Researcher: The target is Coenzyme PQQ synthesis D from Paenibacillus, possibly one domain of it.

Target sequence: MKYARNVFIQTRILNDKTYAVKNNDVYLLDEVAYKIWSLLDGERTVDEVATAIAEEYKADKETVLGDVNEFIQELKDVDFIEVV

Starting nanobody, numbered sequentially like the target: EVQLQASGGGLVQAGGSLRLSCAASGRDIRTRNMAWFRQAPGKEREFVTAILWLLDRTSYTDSVKGRFTISRDNAKNTVYLEMNSLKPEDTAVYYCATFRSLLYPDPESPSSMDYWGQGTQVTVSS

This is the structural model for those sequences.
């Protein structure tokens, strides 16, 4: 399954922190969360995202895949991403 | 709903160590971010440290880096704060808190927290 970022969400980097703005709400994205968010571009499967994150952070692929799936569910719940 | 119970506070001499525990109930903490705050008399509650569920990423306020360590044990549904090399200025009531996952306004702000535990007093004598 592939997901793409909601085009109406703007991101900004302030003081080495990444913020996402949706309507009047401001959300802080952790470094890893932002990386996952950035990879959700409609071109990658969830497995491909998890592989990229696991390689970059030298983490166990199964653990990362589980975390990515949980984060994707949070992003779906607030309409940050959509199914392609 | 999450219920948090902080414990492990006490009186310790400067240079000493304490370990605080924050036991959670009502909900599994595996996918929740956990934080410790502290409040000294007459001061605002301030951020100490947090552990994010995504890859267990940790952060610390500058004044405690290298001395304090946050960790968690998902099997015991508990978060710990190991405090070493304690200083009199670490004297405060310590609160554990939880907040929604990685889409939060500011993990260092008390207003970002969903649930708070009751505090545990830490007193560091000189």

Modeller: The structures and binding effects here may be plausible, but all are computed rather than measured.

Researcher: The first step is L55Y, in the binder's CDR2. L55 rests against target V32 and Y57, and its backbone hydrogen-bonds to D67. How does tyrosine fare?

Modeller: It is far inferior to the start by the score. No reliable binding arrangement emerges, so I can only infer that the larger ring fits this hydrophobic spot poorly.

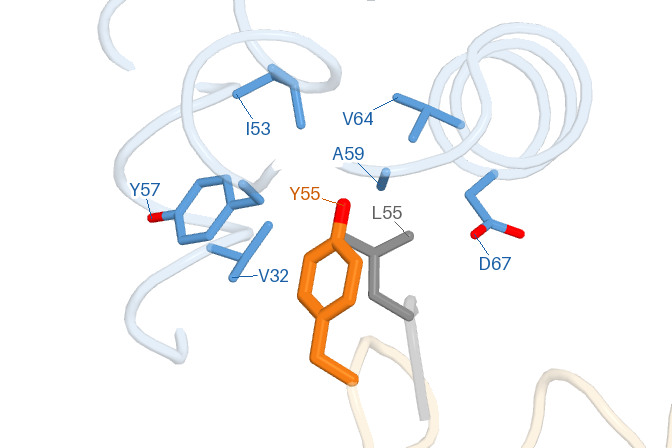
L55Y near target V32, Y57 and D67, with the old side chain gray, the new one orange and target residues blue. The close-ups each come from a single predicted structure, whose polar contacts are dashed; the description keeps to bonds found in a majority of the models.

Researcher: What about L52S, in the same loop? The leucine lies against target D30.

Modeller: By the score, it is inferior, and its placement on the target is uncertain. Serine could in principle hydrogen-bond to aspartate, but the leucine's bulk may matter more, covering D30 or supporting the loop.

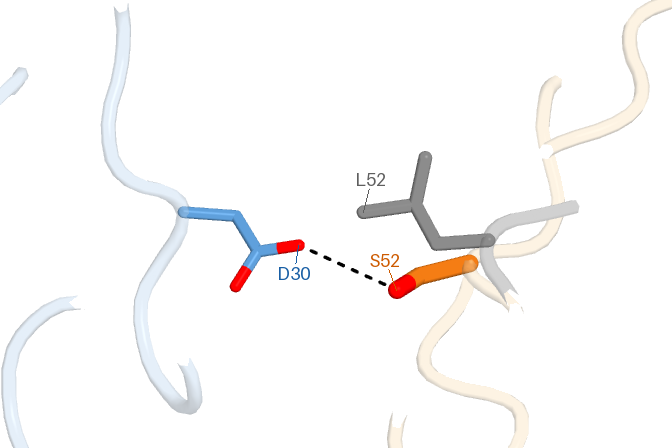
L52S beside target D30.

Researcher: Next is L55Y+P105V. Besides replacing the leucine on target V32 and Y57, it changes a CDR3 proline that just grazes target Y19, V26 and L28.

Modeller: The pair is far inferior to the start, again without a dependable pose. L55Y did that alone, so this says little about the valine.

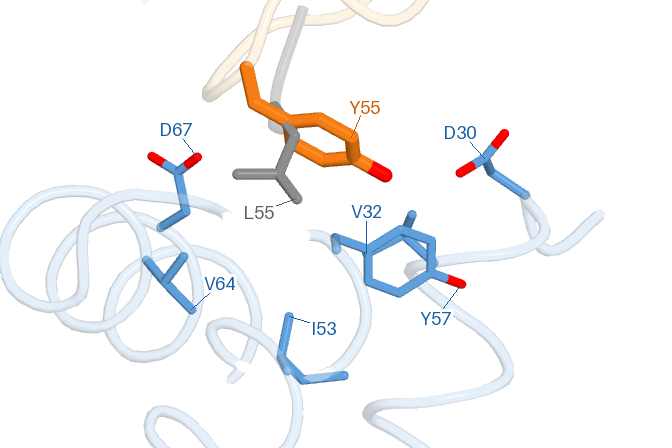
L55Y near target V32, Y57 and D67, with the variant overlaid on the earlier design's pose.

Researcher: And L55K? That exchanges the leucine on target V32 and Y57 for a positive charge near D67.

Modeller: The score puts it far below the start, and the complex is poorly defined. A nearby acid apparently cannot make up for losing a compact hydrophobic side chain.

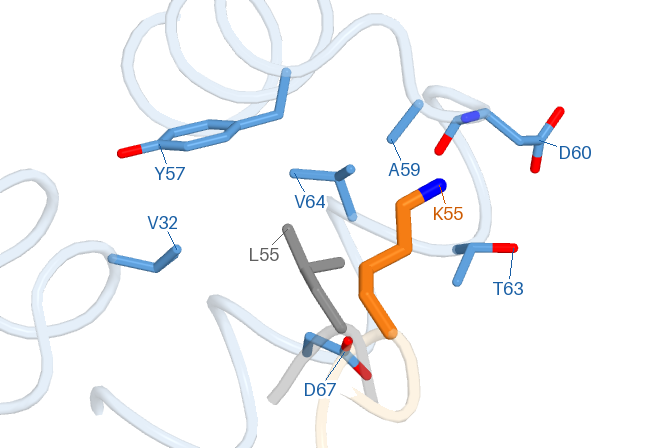
L55K near target V32, Y57, D60 and D67, overlaid on the earlier design's pose.

Researcher: L52D+P105E introduces two acids, one for the leucine against target D30 and one for the proline skimming Y19, V26 and L28.

Modeller: This variant is far inferior by the score and has no trustworthy pose. Aspartate might repel target D30, and glutamate may suit the nonpolar V26 and L28 badly, but their effects cannot be separated.

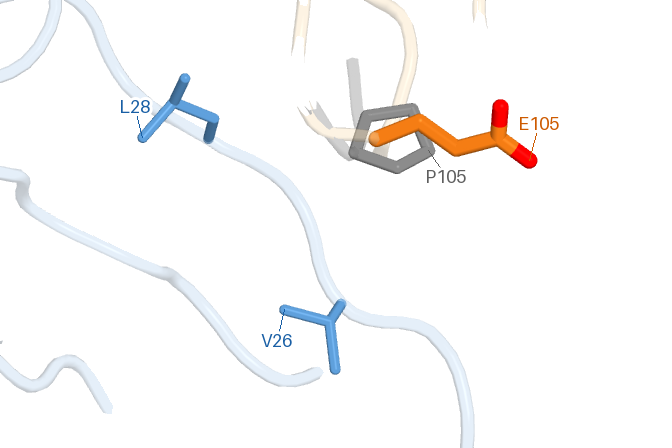
P105E near target V26 and L28, overlaid on the earlier design's pose.

Researcher: What happens with L55G+L103Q? Binder L55 covers target V32 and Y57, while L103, in CDR3, leans on target Y27.

Modeller: The result is far inferior, with no convincing arrangement to inspect. Glycine removes a side chain and loosens the backbone, which would fit the sensitivity of position 55, though glutamine may contribute too.

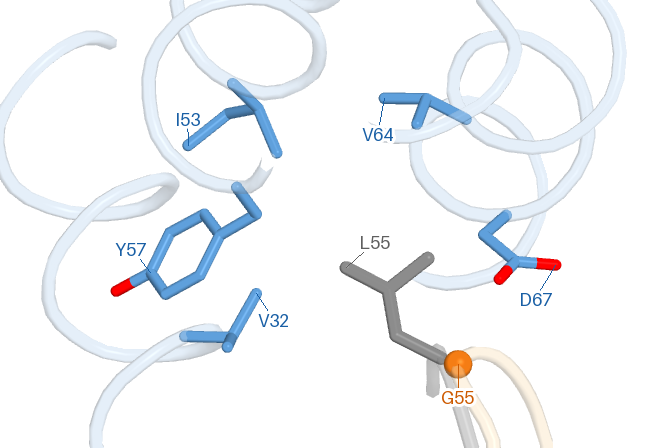
L55G near target V32, Y57 and D67, overlaid on the earlier design's pose.

Researcher: Then L103I alone, reshaping the side chain that meets target Y27?

Modeller: It is about level by the score, so the start remains the best design so far. Isoleucine keeps the Y27 contact, and binder R57 now also lies against target D30. The two isomers seem to do much the same job here.

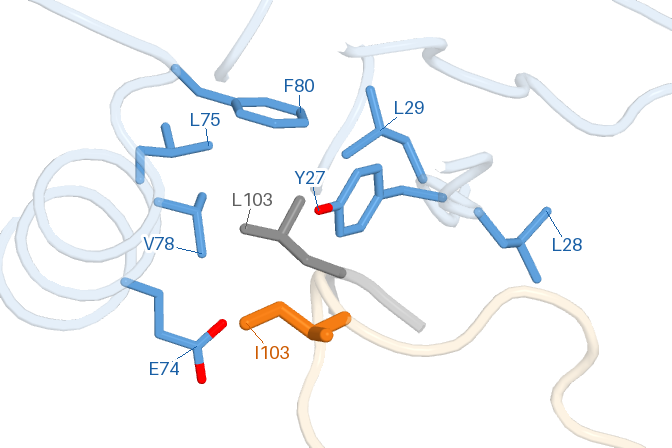
L103I with target Y27, L28, L29 and nearby helix residues.

Researcher: W53D changes the CDR2 tryptophan lying across target D67, E70 and F71.

Modeller: That one is far inferior by the score, and where it would sit is unclear. It probably suffers twice, losing a broad ring against F71 and bringing a negative charge to an already acidic helix.

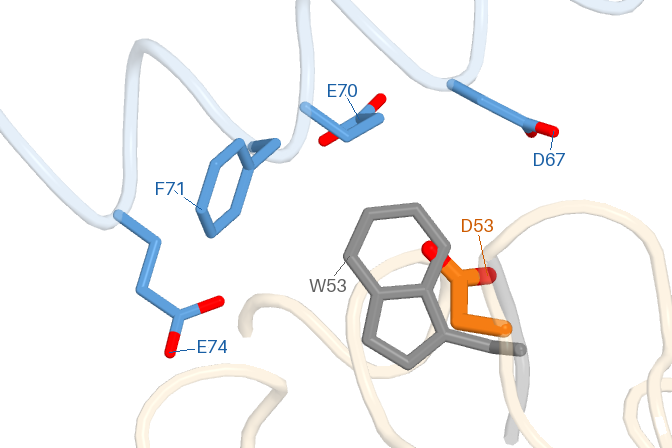
W53D facing target D67, E70, F71 and E74.

Researcher: Its neighbour L54 nestles among target V32, A33, I36 and D67. What does L54I do?

Modeller: It comes out inferior to the start. Of those contacts, isoleucine retains only V32. Branching closer to the backbone likely keeps it from reaching into the space between the helices as leucine does.

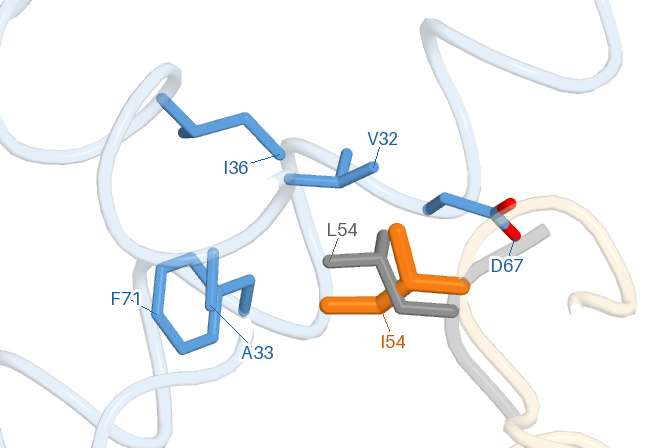
L54I among target V32, A33, I36, D67 and F71.

Researcher: And L54F, putting a larger side chain at that same site by target V32, A33, I36 and D67?

Modeller: By the score it is also inferior. The ring keeps V32 and D67 but trades A33 and I36 for target I53 and V64. Binder L52, W53 and L55 lose their contacts with D30, E70 and V32, respectively, suggesting that the bulk displaces the loop.

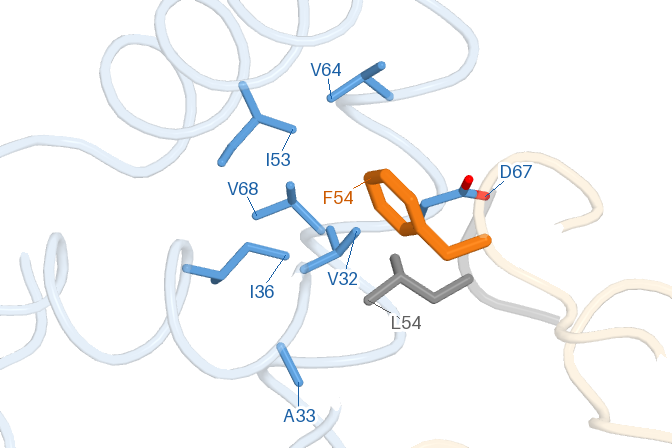
L54F among target V32, A33, I36, I53, V64 and D67.

Researcher: Back in CDR3 comes L102I+L103K. The first leucine touches target F71, the second Y27.

Modeller: Together they are superior by the score and become the best design so far. I102 reaches target L29, F71, E74, L75 and V78, a mostly hydrophobic patch. K103 forms a backbone-to-backbone hydrogen bond with target L28, while binder Y104 loses its own such bond and its packing there. The loop appears to settle differently, though neither mutation can claim the gain alone.

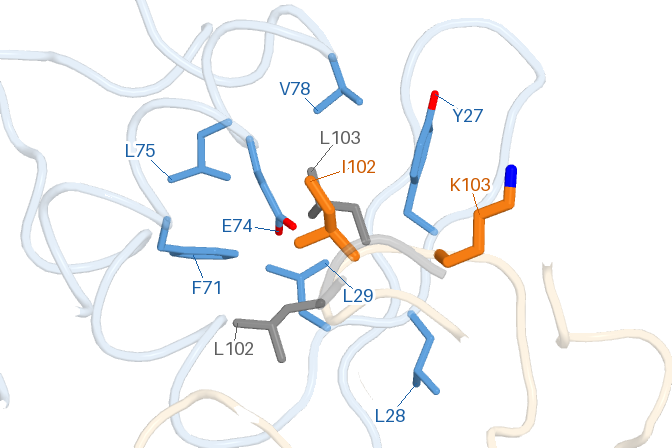
L102I+L103K with target Y27, L28, L29, F71, E74, L75 and V78.

Researcher: On that new design, what about S101A? The serine holds target D30 through both a backbone-to-backbone hydrogen bond and a second hydrogen bond.

Modeller: Alanine is inferior to the best design so far. It only brushes target L28, L29, D30, A33 and F71, and binder R30 loses its salt bridge to D67. Both bonds to D30 disappear, so the hydroxyl probably helps position the backbone too.

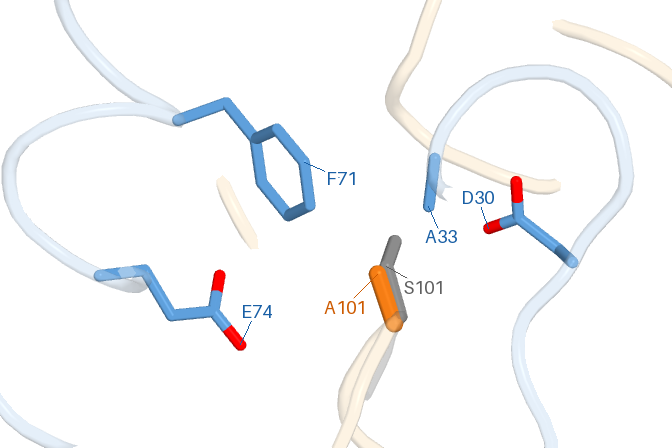
S101A near target D30, A33, F71 and E74.

Researcher: K103I replaces the lysine whose backbone pairs with target L28.

Modeller: The score rates it inferior. Isoleucine lies against target Y27 and binder Y104 regains its packing on L28, but position 103 loses the backbone bond. With I102 present, a long, positive side chain seems to favor that pairing more than a branched hydrophobic one does.

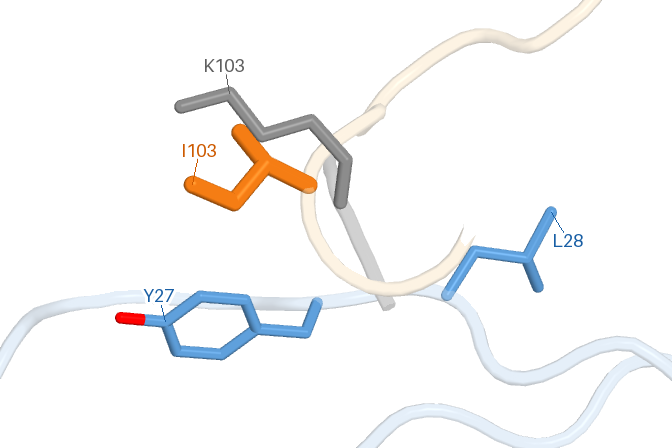
K103I beside target Y27 and L28.

Researcher: How about R57S in CDR2? In the best design so far, this arginine forms a salt bridge with target D30 and rests on V32.

Modeller: It is far inferior by the score. Serine makes only glancing contact with V32. It lacks both the charge and the reach to engage the acidic D30 and E31 region, which likely explains the drop.

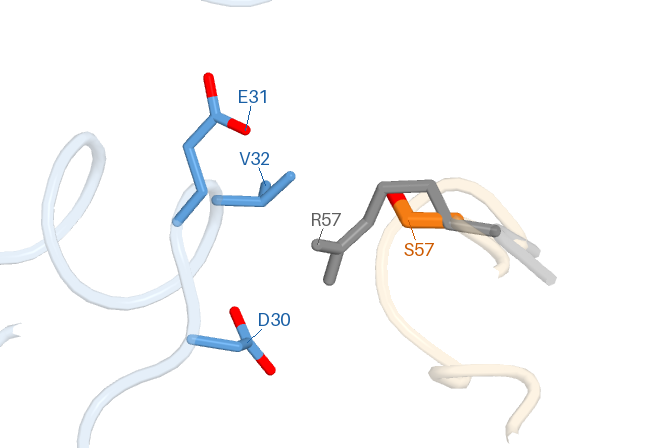
R57S near target D30, E31 and V32.

Researcher: Next is L54I+P105G. Binder L54 now contacts target V32, A33, I36, D67 and F71, while P105 lightly touches Y19 and L28.

Modeller: This combination is inferior to the best design so far. I54 loses D67 but keeps the rest, and G105 merely skims L28. Binder I102 loses target V78, and R30 switches its salt bridge from D67 to E70. L54I was unfavorable on its own earlier, so glycine's share is unclear.

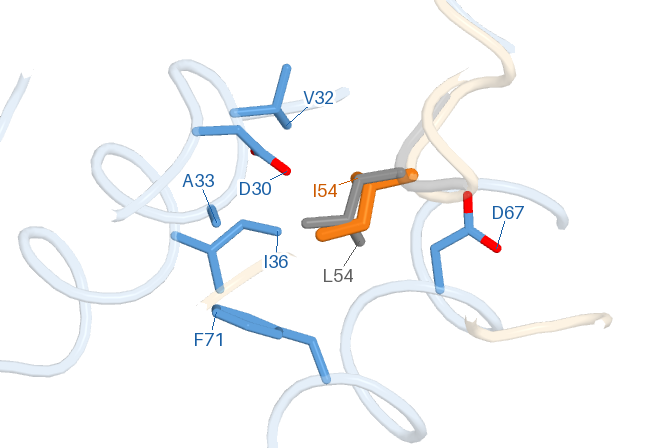
L54I among target V32, A33, I36, D67 and F71.

Researcher: K103R keeps the positive charge on the residue whose backbone bonds to target L28. How does it compare?

Modeller: Arginine is superior by the score and is carried forward with I102. It preserves the backbone bond, packs against L28 and adds a salt bridge to target D30, which also gains a hydrogen bond from binder N33. Binder R30 shifts from D67 to E70, and I102 loses E74 and V78. The broader guanidinium group may engage D30 more readily than lysine's amine.

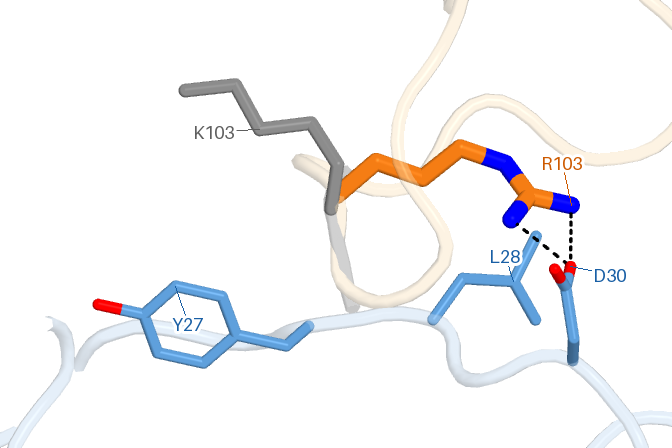
K103R with target Y27, L28 and D30.

Researcher: And P105V by itself? In this design the proline sits against target Y19 and V26.

Modeller: By the score it is superior, making it the best design so far. V105 pairs its backbone with target V26 and contacts V26, Y27 and L28. Binder Y104 gains target D25 and Y27, and I102 recovers V78, although P107 loses K17. Valine favors strands and has the backbone NH that proline lacks, so it probably extends the pairing along the target's strand. Its earlier appearance was alongside L55Y, which may have masked any benefit.

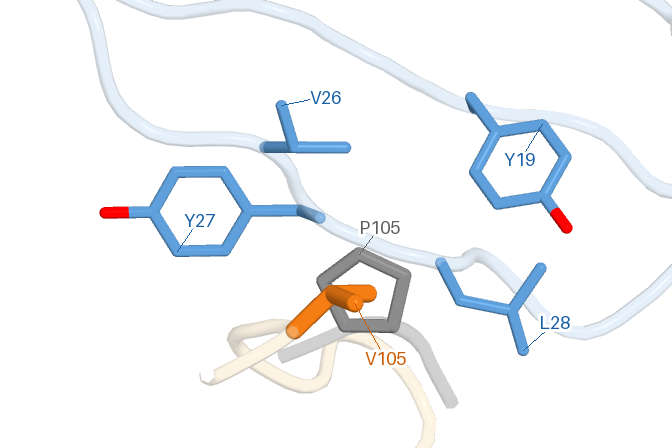
P105V with target Y19, V26, Y27 and L28.

Researcher: Which design is best overall?

Modeller: The one carrying L102I+L103R+P105V. It is far superior to the start by the score, with a confidently predicted interface, though real binding remains unknown.

Final sequence: EVQLQASGGGLVQAGGSLRLSCAASGRDIRTRNMAWFRQAPGKEREFVTAILWLLDRTSYTDSVKGRFTISRDNAKNTVYLEMNSLKPEDTAVYYCATFRSIRYVDPESPSSMDYWGQGTQVTVSS

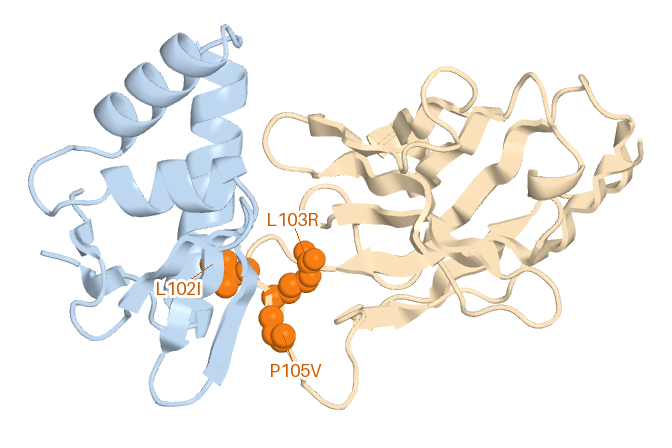
The whole final complex, with the target pale blue, the binder pale orange and side chains that differ from the start as orange spheres.

Researcher: What does this target want from a binder?

Modeller: The predictions favor keeping CDR2's hydrophobic residues: L52 against target D30, W53 across F71 and its acidic neighbours, L54 among V32, A33 and I36, and L55 on V32 and Y57. Shape matters, since even isoleucine or phenylalanine at 54 does less well.

They also favor positive charges and hydrogen-bond donors facing the target's acids. In the final model, binder R30 pairs with E70 and R57 with E31, while N33 and S101 hydrogen-bond to D30.

In CDR3, they favor hydrophobic I102 against target L29, F71, L75, V78 and F80, followed by R103 and V105 pairing their backbones with L28 and V26. R103's salt bridge to D30 is absent from the final model, so its backbone bond looks the more consistent feature.

They disfavor serine at 52 or 57, aspartate at 53, tyrosine or lysine at 55, losing the hydroxyl at 101 and, in the final setting, a proline at 105 that cannot donate the strand's hydrogen bond.